User: What is the target, and where does the antibody sit on it?

Target sequence: MTIWVDADACPKMIKDILFRAAIRTNTNLILVANSYLTYPNSPFIRSILVEKGYDRADHYITSHMKAKDLVITADIPLAAEVIVKQGLAMSPRGELFTANNIKQRLTLRDINEQLRSAGERTGGPSALSAKEKTSFANALDRWLAKNK

Starting antibody Fv: VH: QVQLLESGGKLVKPGGSLRLSCAASGFTFSKYEMIWIRQAPGKGLEWISYINYYNGKAIYADSLMGRFTISRDNAKNSLYLQMNSLRTEDTAVYYCARIARFQVPGSGTAYAFDHWGQGTLVTVSS VL: DIVMTQSPLSLPVTPGEPASISCRSSQSLDDLPPPNDLEWYLQKPGQSPQLLIYLASNRFSGVPDRFSGSGSGTDFTLKISRVEAEDAGVYYCMQFHQGRATFGGGTKVEIK

A model of the two together, with the target as the first chain:
């Protein structure tokens, strides 16, 4: 089982948690990016370079992931595709996406896009808190424990 | 310059035990994952075990049947192989090697064993 | 379990002539990230193995350009364009995935 992340879109602090977890548990971690990254020297952490462009990392992930793989993403459309492929999607803030909640999330995203098109302002995400980093680490550890 | 030096190989009777050591220098040992590989006389290379640098979590070849234990002491820059219940088919030269990362343009990351020790001979015979 | 099969087992070569070594995997390496992560090593007589090629076709630092690797999927080749006396030894292909390595059986290159 493999953890996939769009490394260009993932906060550094979350990547650091992923690096340590992958090494600690001998779990495959694939960093998909359009540039070279700095990360620990472990054969369980690999990078895949993709061309620059909109959604290139997401297309690589959905094309190569397998059932039961974990994808770290805040992108709701990608999370929905991951669930269709019988994987698990988790946000950098520790939220698990499920078949049940993904429809609500897509609907909310569509509503926010309509509001922006109508000139309404919507809030953006805040910087990660210490609580959110801990929530992510705990959610990740639960996935690792279940997928031995 | 990277150096790996195995030691502890000797003649041991079947059923005996032996601990091999691998002394590392010229790199930050505590940041590299390590392996043991063996080669029986006149035979090819056989991977034995892998150990991560973080908490010492290990992976073993199934053929060892739980008889060997890989460990490391990052403070002493040393890798170890504890071998128990030795059999004549364990007779081999034992190599330690480090795993290095290579970034390949247009592809991604590869891992290979860029430095090997000189080997230490273990002979299991009555 | 991925099995790596090399041929030939022994390859006598006249100095200055080309040599070609084949490695076949029991499973396609195209599905790995990155695809085709296969390595080649040389073990000279009385020495420990040394890395020649990584990721099928990339020469390790200091390896002469007469060595070249190619292939994909299940079939991989190491070529030596003009064999020299120092090239004698046993050549091994290897794959390394999720902390587990599997070596080919070796190809002994002998200089006639």
């Amino acid at each position: 089982m493999t953890i996939w992340v769009d490394a260009d879109a993932c906060p550094k602090m979350i990547k650091d948690i992923l690096f340590r977890a992958a090494i600690r548990t001998n779990t495959n971690l694939i960093l998909v990016a359009n540039s070279y990254l700095t990360y620990p020297n472990s054969p369980f952490i690999r990078s895949i370079l993709v061309e620059k462009g909109y959604d290139r990392a997401d297309h690589y992930i959905t094309s190569h992931m397998k059932a039961k793989d974990l994808v770290i993403t805040a992108d709701i459309p990608l999370a929905a595709e991951v669930i269709v492929k019988q994987g698990l999607a988790m946000s950098p803030r520790g939220e698990l996406f499920t078949a049940n909640n993904i429809k609500q999330r897509l609907t909310l995203r569509d509503i926010n896009e309509q509001l922006r098109s109508a000139g309404e302002r919507t809030g953006g995400p805040s910087a990660l808190s210490a609580k959110e980093k801990t929530s992510f680490a705990n959610a990740l550890d639960r996935w690792l424990a279940k997928n031995k | 310059q990277v150096q790996l030096l195995e030691s502890g190989g000797k003649l041991v009777k079947p059923g005996g035990s032996l601990r091999l050591s691998c002394a590392a220098s010229g790199f930050t040992f505590s940041k590299y994952e390590m392996i043991w590989i063996r080669q029986a006389p006149g035979k090819g290379l056989e991977w034995i075990s892998y150990i991560n640098y973080y908490n010492g979590k290990a992976i073993y070849a199934d053929s060892l049947m739980g008889r060997f234990t890989i460990s490391r002491d990052n403070a002493k820059n040393s890798l170890y192989l504890q071998m128990n219940s030795l059999r004549t088919e364990d007779t081999a030269v034992y190599y330690c090697a480090r795993i290095a990362r290579f970034q390949v343009p247009g592809s991604g990351t590869a891992y290979a064993f860029d430095h090997w020790g000189q080997g230490t001979l273990v002979t299991v015979s009555s | 379990d991925i099995v790596m099969t090399q041929s030939p087992l022994s390859l006598p070569v006249t100095p200055g002539e080309p040599a070609s070594i084949s490695c076949r995997s029991s499973q396609s390496l195209d599905d790995l990230p990155p695809p085709n992560d296969l390595e080649w090593y040389l073990q000279k007589p009385g020495q420990s193995p040394q890395l020649l090629i990584y990721l099928a076709s990339n020469r390790f630092s200091g390896v002469p350009d007469r060595f070249s690797g190619s292939g994909s999927g299940t079939d991989f080749t190491l070529k030596i364009s003009r064999v020299e006396a120092e090239d004698a030894g046993v050549y091994y292909c290897m794959q390394f995935h999720q902390g587990r390595a599997t070596f080919g059986g070796g190809t002994k290159v002998e200089i006639k």

Model: The target is the UPF0178 protein lpl0088 from Legionella pneumophila. The site centres on its Tyr39 to Phe44 loop, the following strand carrying Arg46, and a helix end at Ile23 to Thr25. All structures and binding outcomes here are computed predictions, not measurements. Numbering runs sequentially along each chain, without an antibody scheme.

User: What comes of changing heavy-chain asparagine 52 to phenylalanine and isoleucine 59 to serine?

Model: Asn52 hydrogen-bonds to the target's Ile23 backbone and Asn26, while Ile59 rests against target Phe44. The pair is predicted to be severely damaging, leaving no reliable pose. Lost hydrogen bonds or lost nonpolar packing could each be responsible.

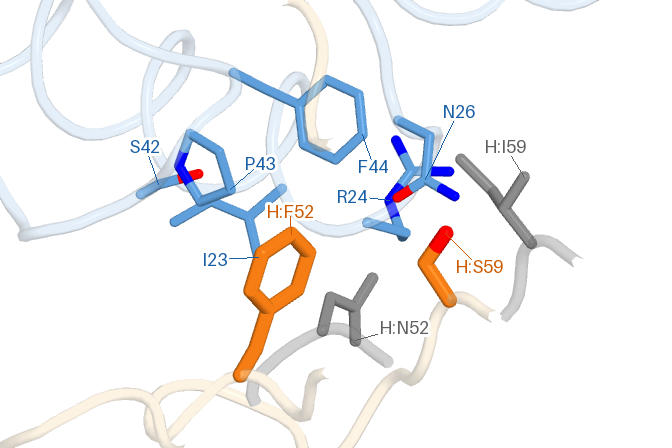
Heavy-chain asparagine 52 to phenylalanine and isoleucine 59 to serine, with old side chains gray, new ones orange, and target residues including Ile23, Asn26 and Phe44 blue. Each close-up shows one of several predicted models, with close polar atoms joined by dashes; some don't hold up in repeat predictions, and the text doesn't count them.

User: And heavy-chain lysine 31 to glutamine with tyrosine 54 to proline?

Model: Lys31 only grazes target Asn41, and Tyr54 lies against target Ile23 and Arg24. This step is predicted to be damaging, and the antibody's placement becomes uncertain. Proline may distort the loop, though the two effects cannot be separated.

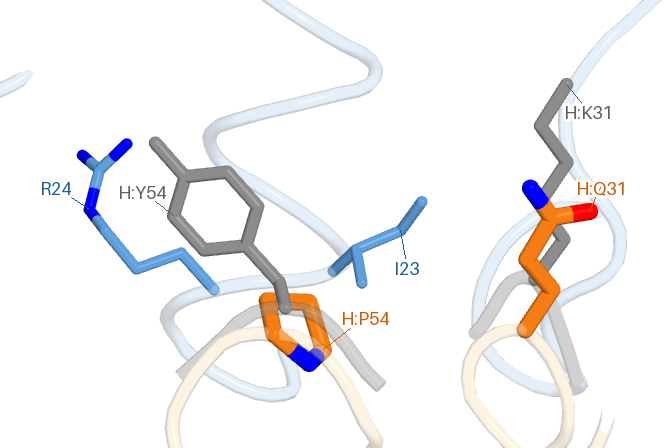
Heavy-chain tyrosine 54 to proline and lysine 31 to glutamine, with target Ile23 and Arg24.

User: What about heavy-chain asparagine 55 to methionine plus tyrosine 111 to phenylalanine?

Model: Asn55 touches target Arg24 and hydrogen-bonds to its backbone. Tyr111 bonds to the backbone of target Ser42 and Ile45 and also packs against Pro43 and Arg46. Replacing both is predicted to be highly damaging. No dependable complex emerges, perhaps because neither new side chain can make those bonds.

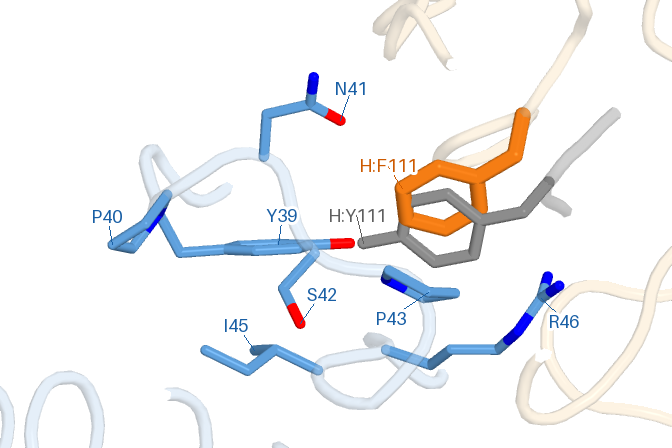
Heavy-chain tyrosine 111 to phenylalanine beside target Ser42, Pro43, Ile45 and Arg46.

User: How does heavy-chain lysine 57 to isoleucine fare?

Model: Lys57 lies along target Thr25 and Asn26. The substitution is predicted to be damaging, with no trustworthy pose. A branched, nonpolar side chain probably suits this polar patch less than flexible lysine does.

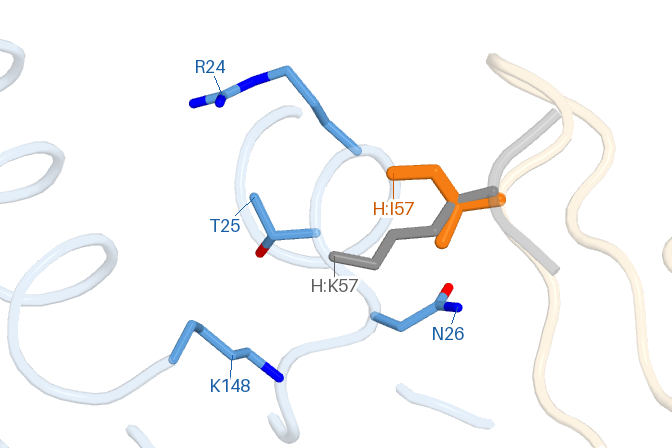
Heavy-chain lysine 57 to isoleucine near target Thr25, Asn26 and Lys148.

User: And light-chain proline 33 to phenylalanine?

Model: Pro33 contacts target Ile30 and Ile48. Phenylalanine is predicted to be tolerated, without gain, so the starting antibody remains the best design so far. The ring meets target Trp4 and Ile30, and its backbone bonds to Arg46. Losing the Ile48 contact and some heavy-chain contacts may offset that.

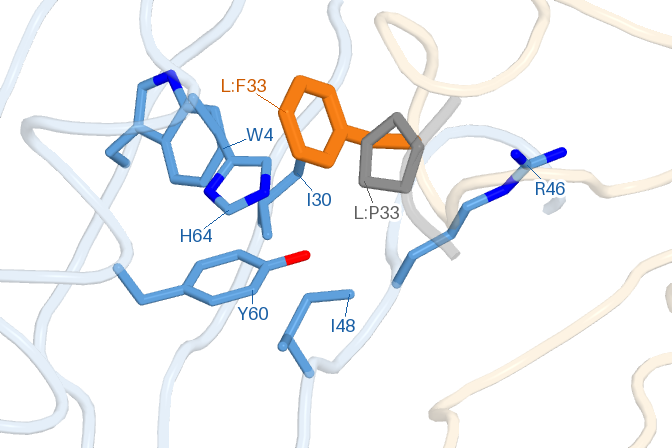
Light-chain proline 33 to phenylalanine among target Trp4, Ile30, Arg46 and Ile48.

User: What happens with heavy-chain isoleucine 59 to valine and tyrosine 111 to tryptophan?

Model: Ile59 touches target Phe44, and Tyr111 bonds to the target backbone at Ser42 and Ile45. Together the substitutions are predicted to be severely damaging, and the pose is unresolved. Tryptophan may not fit where tyrosine does, though the shorter valine could contribute.

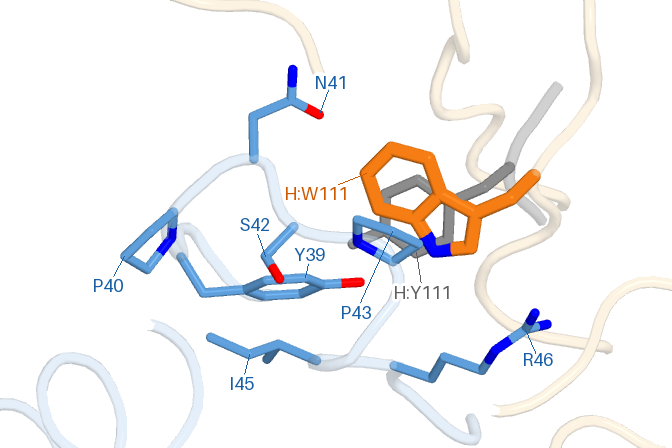
Heavy-chain tyrosine 111 to tryptophan with target Ser42, Pro43 and Ile45.

User: What about heavy-chain glutamine 103 to serine?

Model: Gln103 leans on target Tyr36. Serine is predicted to be tolerated but no better, and is not kept. It still touches Tyr36, suggesting length matters little here, although heavy-chain Thr109 loses some contacts with target Arg46 and Ser47.

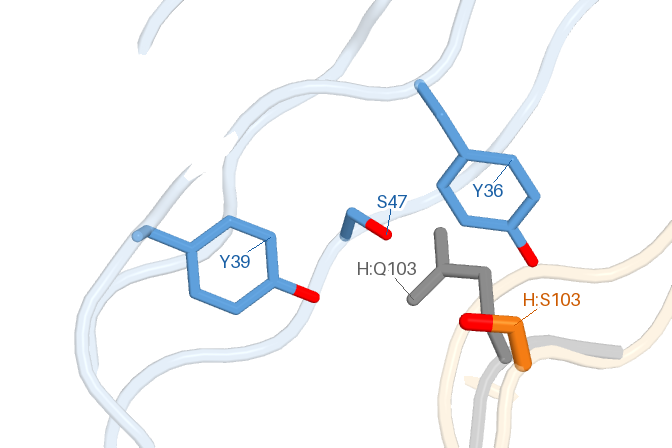
Heavy-chain glutamine 103 to serine near target Tyr36, Tyr39 and Ser47.

User: And heavy-chain arginine 101 to asparagine with light-chain aspartate 37 to serine?

Model: Arg101 hydrogen-bonds to the backbone of target Tyr39 and Pro40, while Asp37 forms a salt bridge with target Arg46. This step is predicted to be strongly damaging, with no credible pose. Asparagine probably lacks the reach, and serine lacks the charge; either could matter.

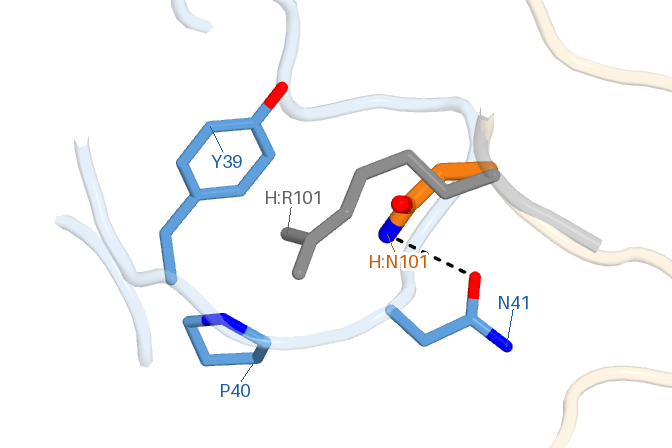
Heavy-chain arginine 101 to asparagine beside target Tyr39, Pro40 and Asn41.

User: How about heavy-chain tyrosine 54 to isoleucine with light-chain proline 33 to isoleucine?

Model: Tyr54 contacts target Ile23 and Arg24, and Pro33 contacts target Ile30 and Ile48. The pair is predicted to be advantageous and gives the best design so far. Ile54 stays against Ile23, while Ile33 keeps proline's partners and adds target Trp4 and His64, though some contacts elsewhere drop away. Fuller coverage of that largely nonpolar patch may help, but neither substitution can be credited alone.

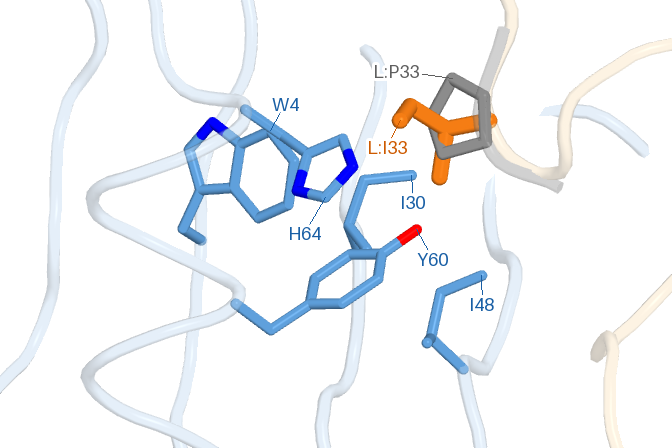
Light-chain proline 33 to isoleucine among target Trp4, Ile30, Ile48 and His64.

User: From there, what about heavy-chain tyrosine 111 to glutamine and light-chain aspartate 37 to glycine?

Model: Tyr111 still bonds to the target backbone and touches target Arg46, the salt-bridge partner of Asp37. The combination is predicted to be very damaging. No reliable placement remains, plausibly because both the ring and the charge beside Arg46 disappear.

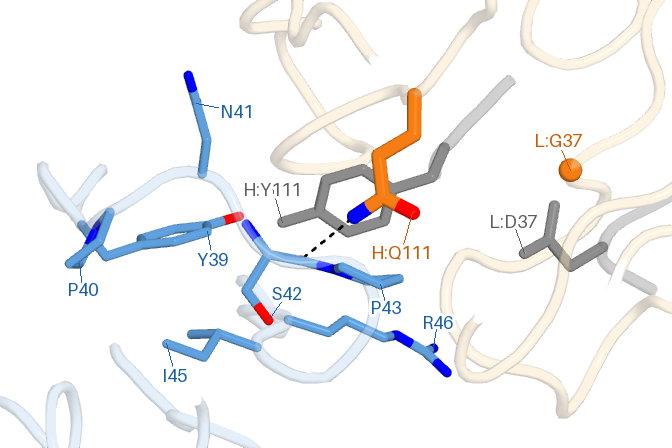
Heavy-chain tyrosine 111 to glutamine and light-chain aspartate 37 to glycine, with target Ser42, Ile45 and Arg46.

User: And heavy-chain tyrosine 53 to asparagine with glycine 108 to valine?

Model: Tyr53 sits against target Ile23, and Gly108 brushes target Ser47 and Ile48. This step is predicted to be severely damaging, leaving the pose in doubt. Lost aromatic packing or strain from replacing glycine might explain it.

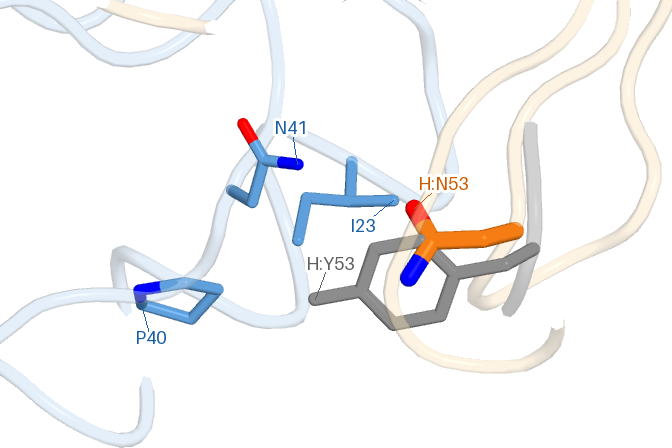
Heavy-chain tyrosine 53 to asparagine, overlaid on the earlier design's pose, with target Ile23, Pro40 and Asn41.

User: What does heavy-chain tyrosine 111 to leucine do alone?

Model: Tyr111 bonds to the backbone of target Ser42 and Ile45 and presses against Pro43 and Arg46. Leucine is predicted to be highly damaging, with no dependable pose. This isolates the position and, alongside the paired substitutions, suggests that a ring carrying a hydroxyl is what fits.

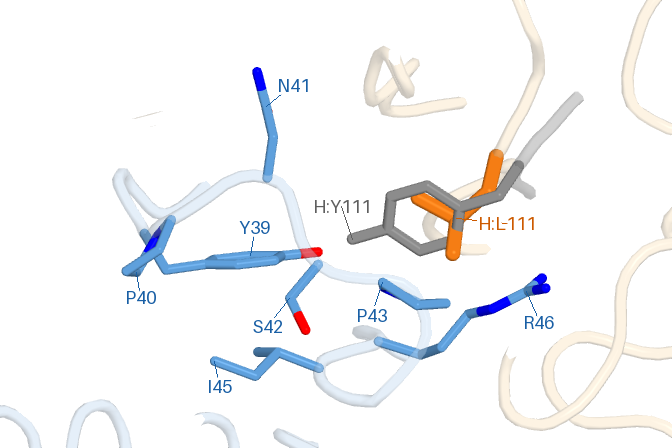
Heavy-chain tyrosine 111 to leucine beside target Ser42, Pro43, Ile45 and Arg46.

User: And heavy-chain phenylalanine 102 to valine?

Model: Phe102 has no consistent contact with the target. Valine is predicted to be advantageous and is carried forward, though it has none either. Heavy-chain Tyr111 gains packing with target Asn41, and light-chain Pro34 with Arg46, while heavy-chain Asn52 and Thr109 lose contacts. These shifts do not clearly explain the gain.

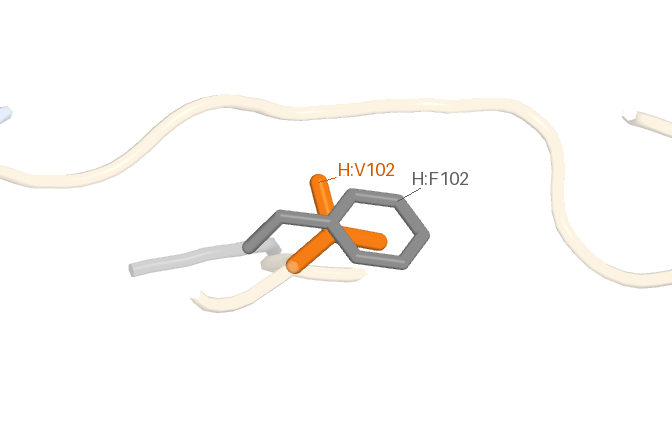
Heavy-chain phenylalanine 102 to valine, with no target residue close enough to draw.

User: How does heavy-chain threonine 109 to glutamate turn out?

Model: Thr109 hydrogen-bonds to target Tyr39 and the Ser47 backbone. The substitution is predicted to be advantageous and joins the best design so far. Glu109 keeps the bond and packing with Tyr39 but gives up Ser47. Its carboxylate may be a better hydrogen-bond acceptor for Tyr39; no salt bridge to nearby Arg46 appears.

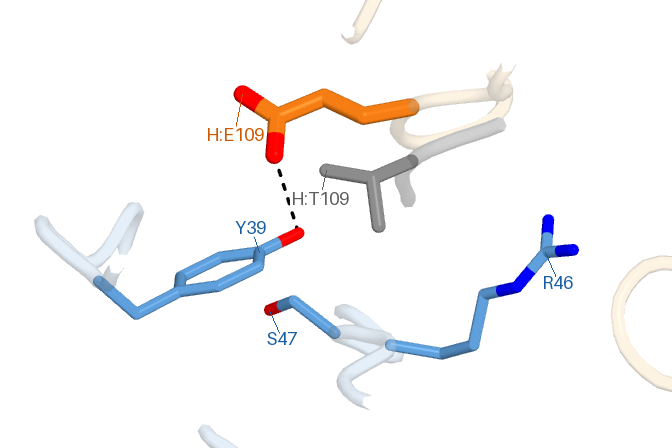
Heavy-chain threonine 109 to glutamate near target Tyr39, Arg46 and Ser47.

User: What about heavy-chain arginine 101 to tryptophan?

Model: Arg101 bonds to the backbone of target Tyr39 and Pro40, and its own backbone bonds to Asn41. Tryptophan is predicted to be severely damaging, and no convincing complex forms. A rigid ring probably cannot reproduce arginine's long reach and hydrogen-bond donors.

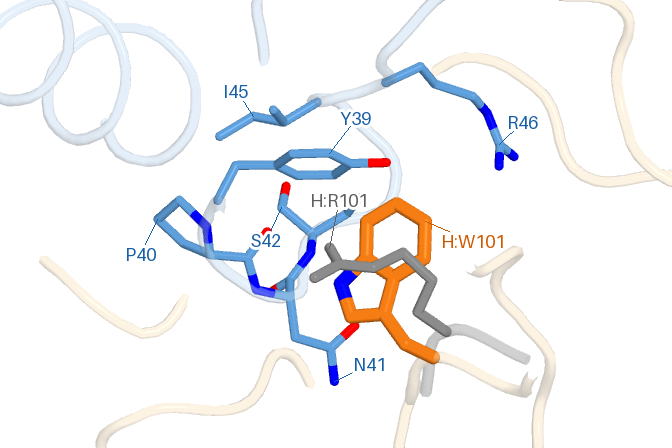
Heavy-chain arginine 101 to tryptophan with target Tyr39, Pro40 and Asn41.

User: And heavy-chain glutamate 109 to valine with light-chain leucine 32 to glutamate?

Model: Glu109 bonds to target Tyr39, whereas Leu32 has no regular target partner. The pair is predicted to be damaging. Val109 only skims target Tyr39, Arg46 and Ser47, and Glu32 finds no lasting contact. Losing the Tyr39 bond is a plausible cause, despite a new bond from heavy-chain Asn52 to the target's Arg24 backbone.

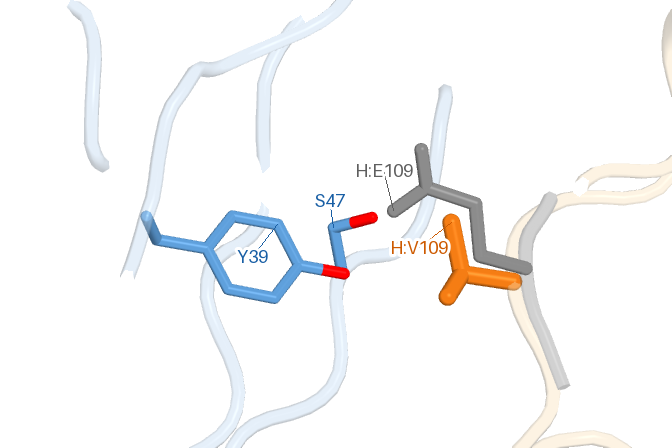
Heavy-chain glutamate 109 to valine beside target Tyr39 and Ser47.

User: What about light-chain leucine 32 to glutamate by itself?

Model: Leu32 makes no persistent target contact. Glutamate is predicted to be tolerated, with no real change, and is not kept. It makes none either, which points to Val109 as the likely cause of the previous setback.

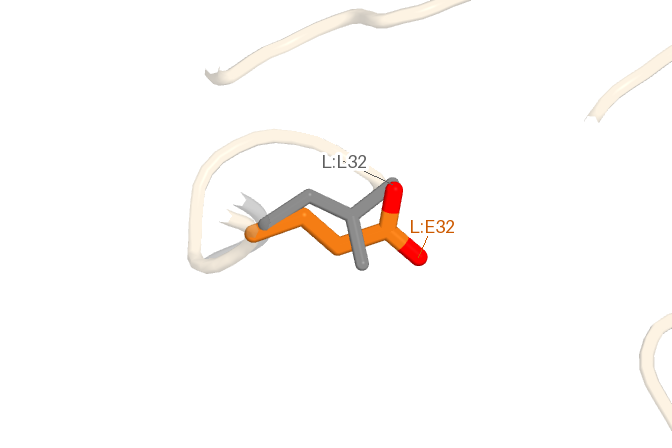
Light-chain leucine 32 to glutamate, with no target residue near enough to show.

User: Which design is best overall?

Model: It combines heavy-chain tyrosine 54 to isoleucine, phenylalanine 102 to valine and threonine 109 to glutamate with light-chain proline 33 to isoleucine. Relative to the start, this set is predicted to be strongly advantageous, with a confidently modelled interface.

Its sequence is: VH: QVQLLESGGKLVKPGGSLRLSCAASGFTFSKYEMIWIRQAPGKGLEWISYINYINGKAIYADSLMGRFTISRDNAKNSLYLQMNSLRTEDTAVYYCARIARVQVPGSGEAYAFDHWGQGTLVTVSS VL: DIVMTQSPLSLPVTPGEPASISCRSSQSLDDLIPPNDLEWYLQKPGQSPQLLIYLASNRFSGVPDRFSGSGSGTDFTLKISRVEAEDAGVYYCMQFHQGRATFGGGTKVEIK

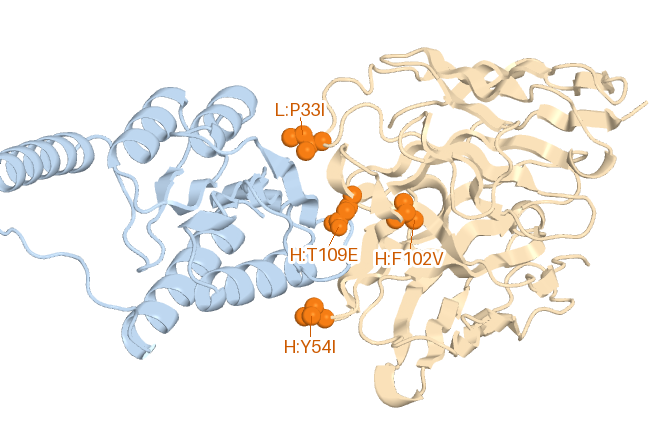
The whole final complex, with the target pale blue, the antibody pale orange, and side chains differing from the start as orange spheres.

User: What does this target want from a binder?

Model: The predictions favor hydrogen-bond donors that reach the target's exposed backbone from Tyr39 to Ile45, above all heavy-chain Arg101 and Tyr111. They also favor an acceptor for target Tyr39, preferably glutamate, at heavy-chain 109, and lysine over isoleucine at heavy-chain 57.

Evidence from paired substitutions is less direct, but supports light-chain Asp37 opposite target Arg46, nonpolar light-chain Ile33 against target Trp4, Ile30 and Ile48, and heavy-chain Ile59 against target Phe44. At the target's helix end, it supports heavy-chain Asn52 and Asn55 for backbone bonds, with Tyr53 and Ile54 for packing.

Heavy-chain 103 and light-chain 32 appear permissive, and valine is favored over phenylalanine at heavy-chain 102 for unclear reasons. The predictions argue against swapping hydrogen-bonding side chains for nonpolar or bulkier ones and, more tentatively, against removing the salt bridge, placing proline at heavy-chain 54 or replacing heavy-chain Gly108.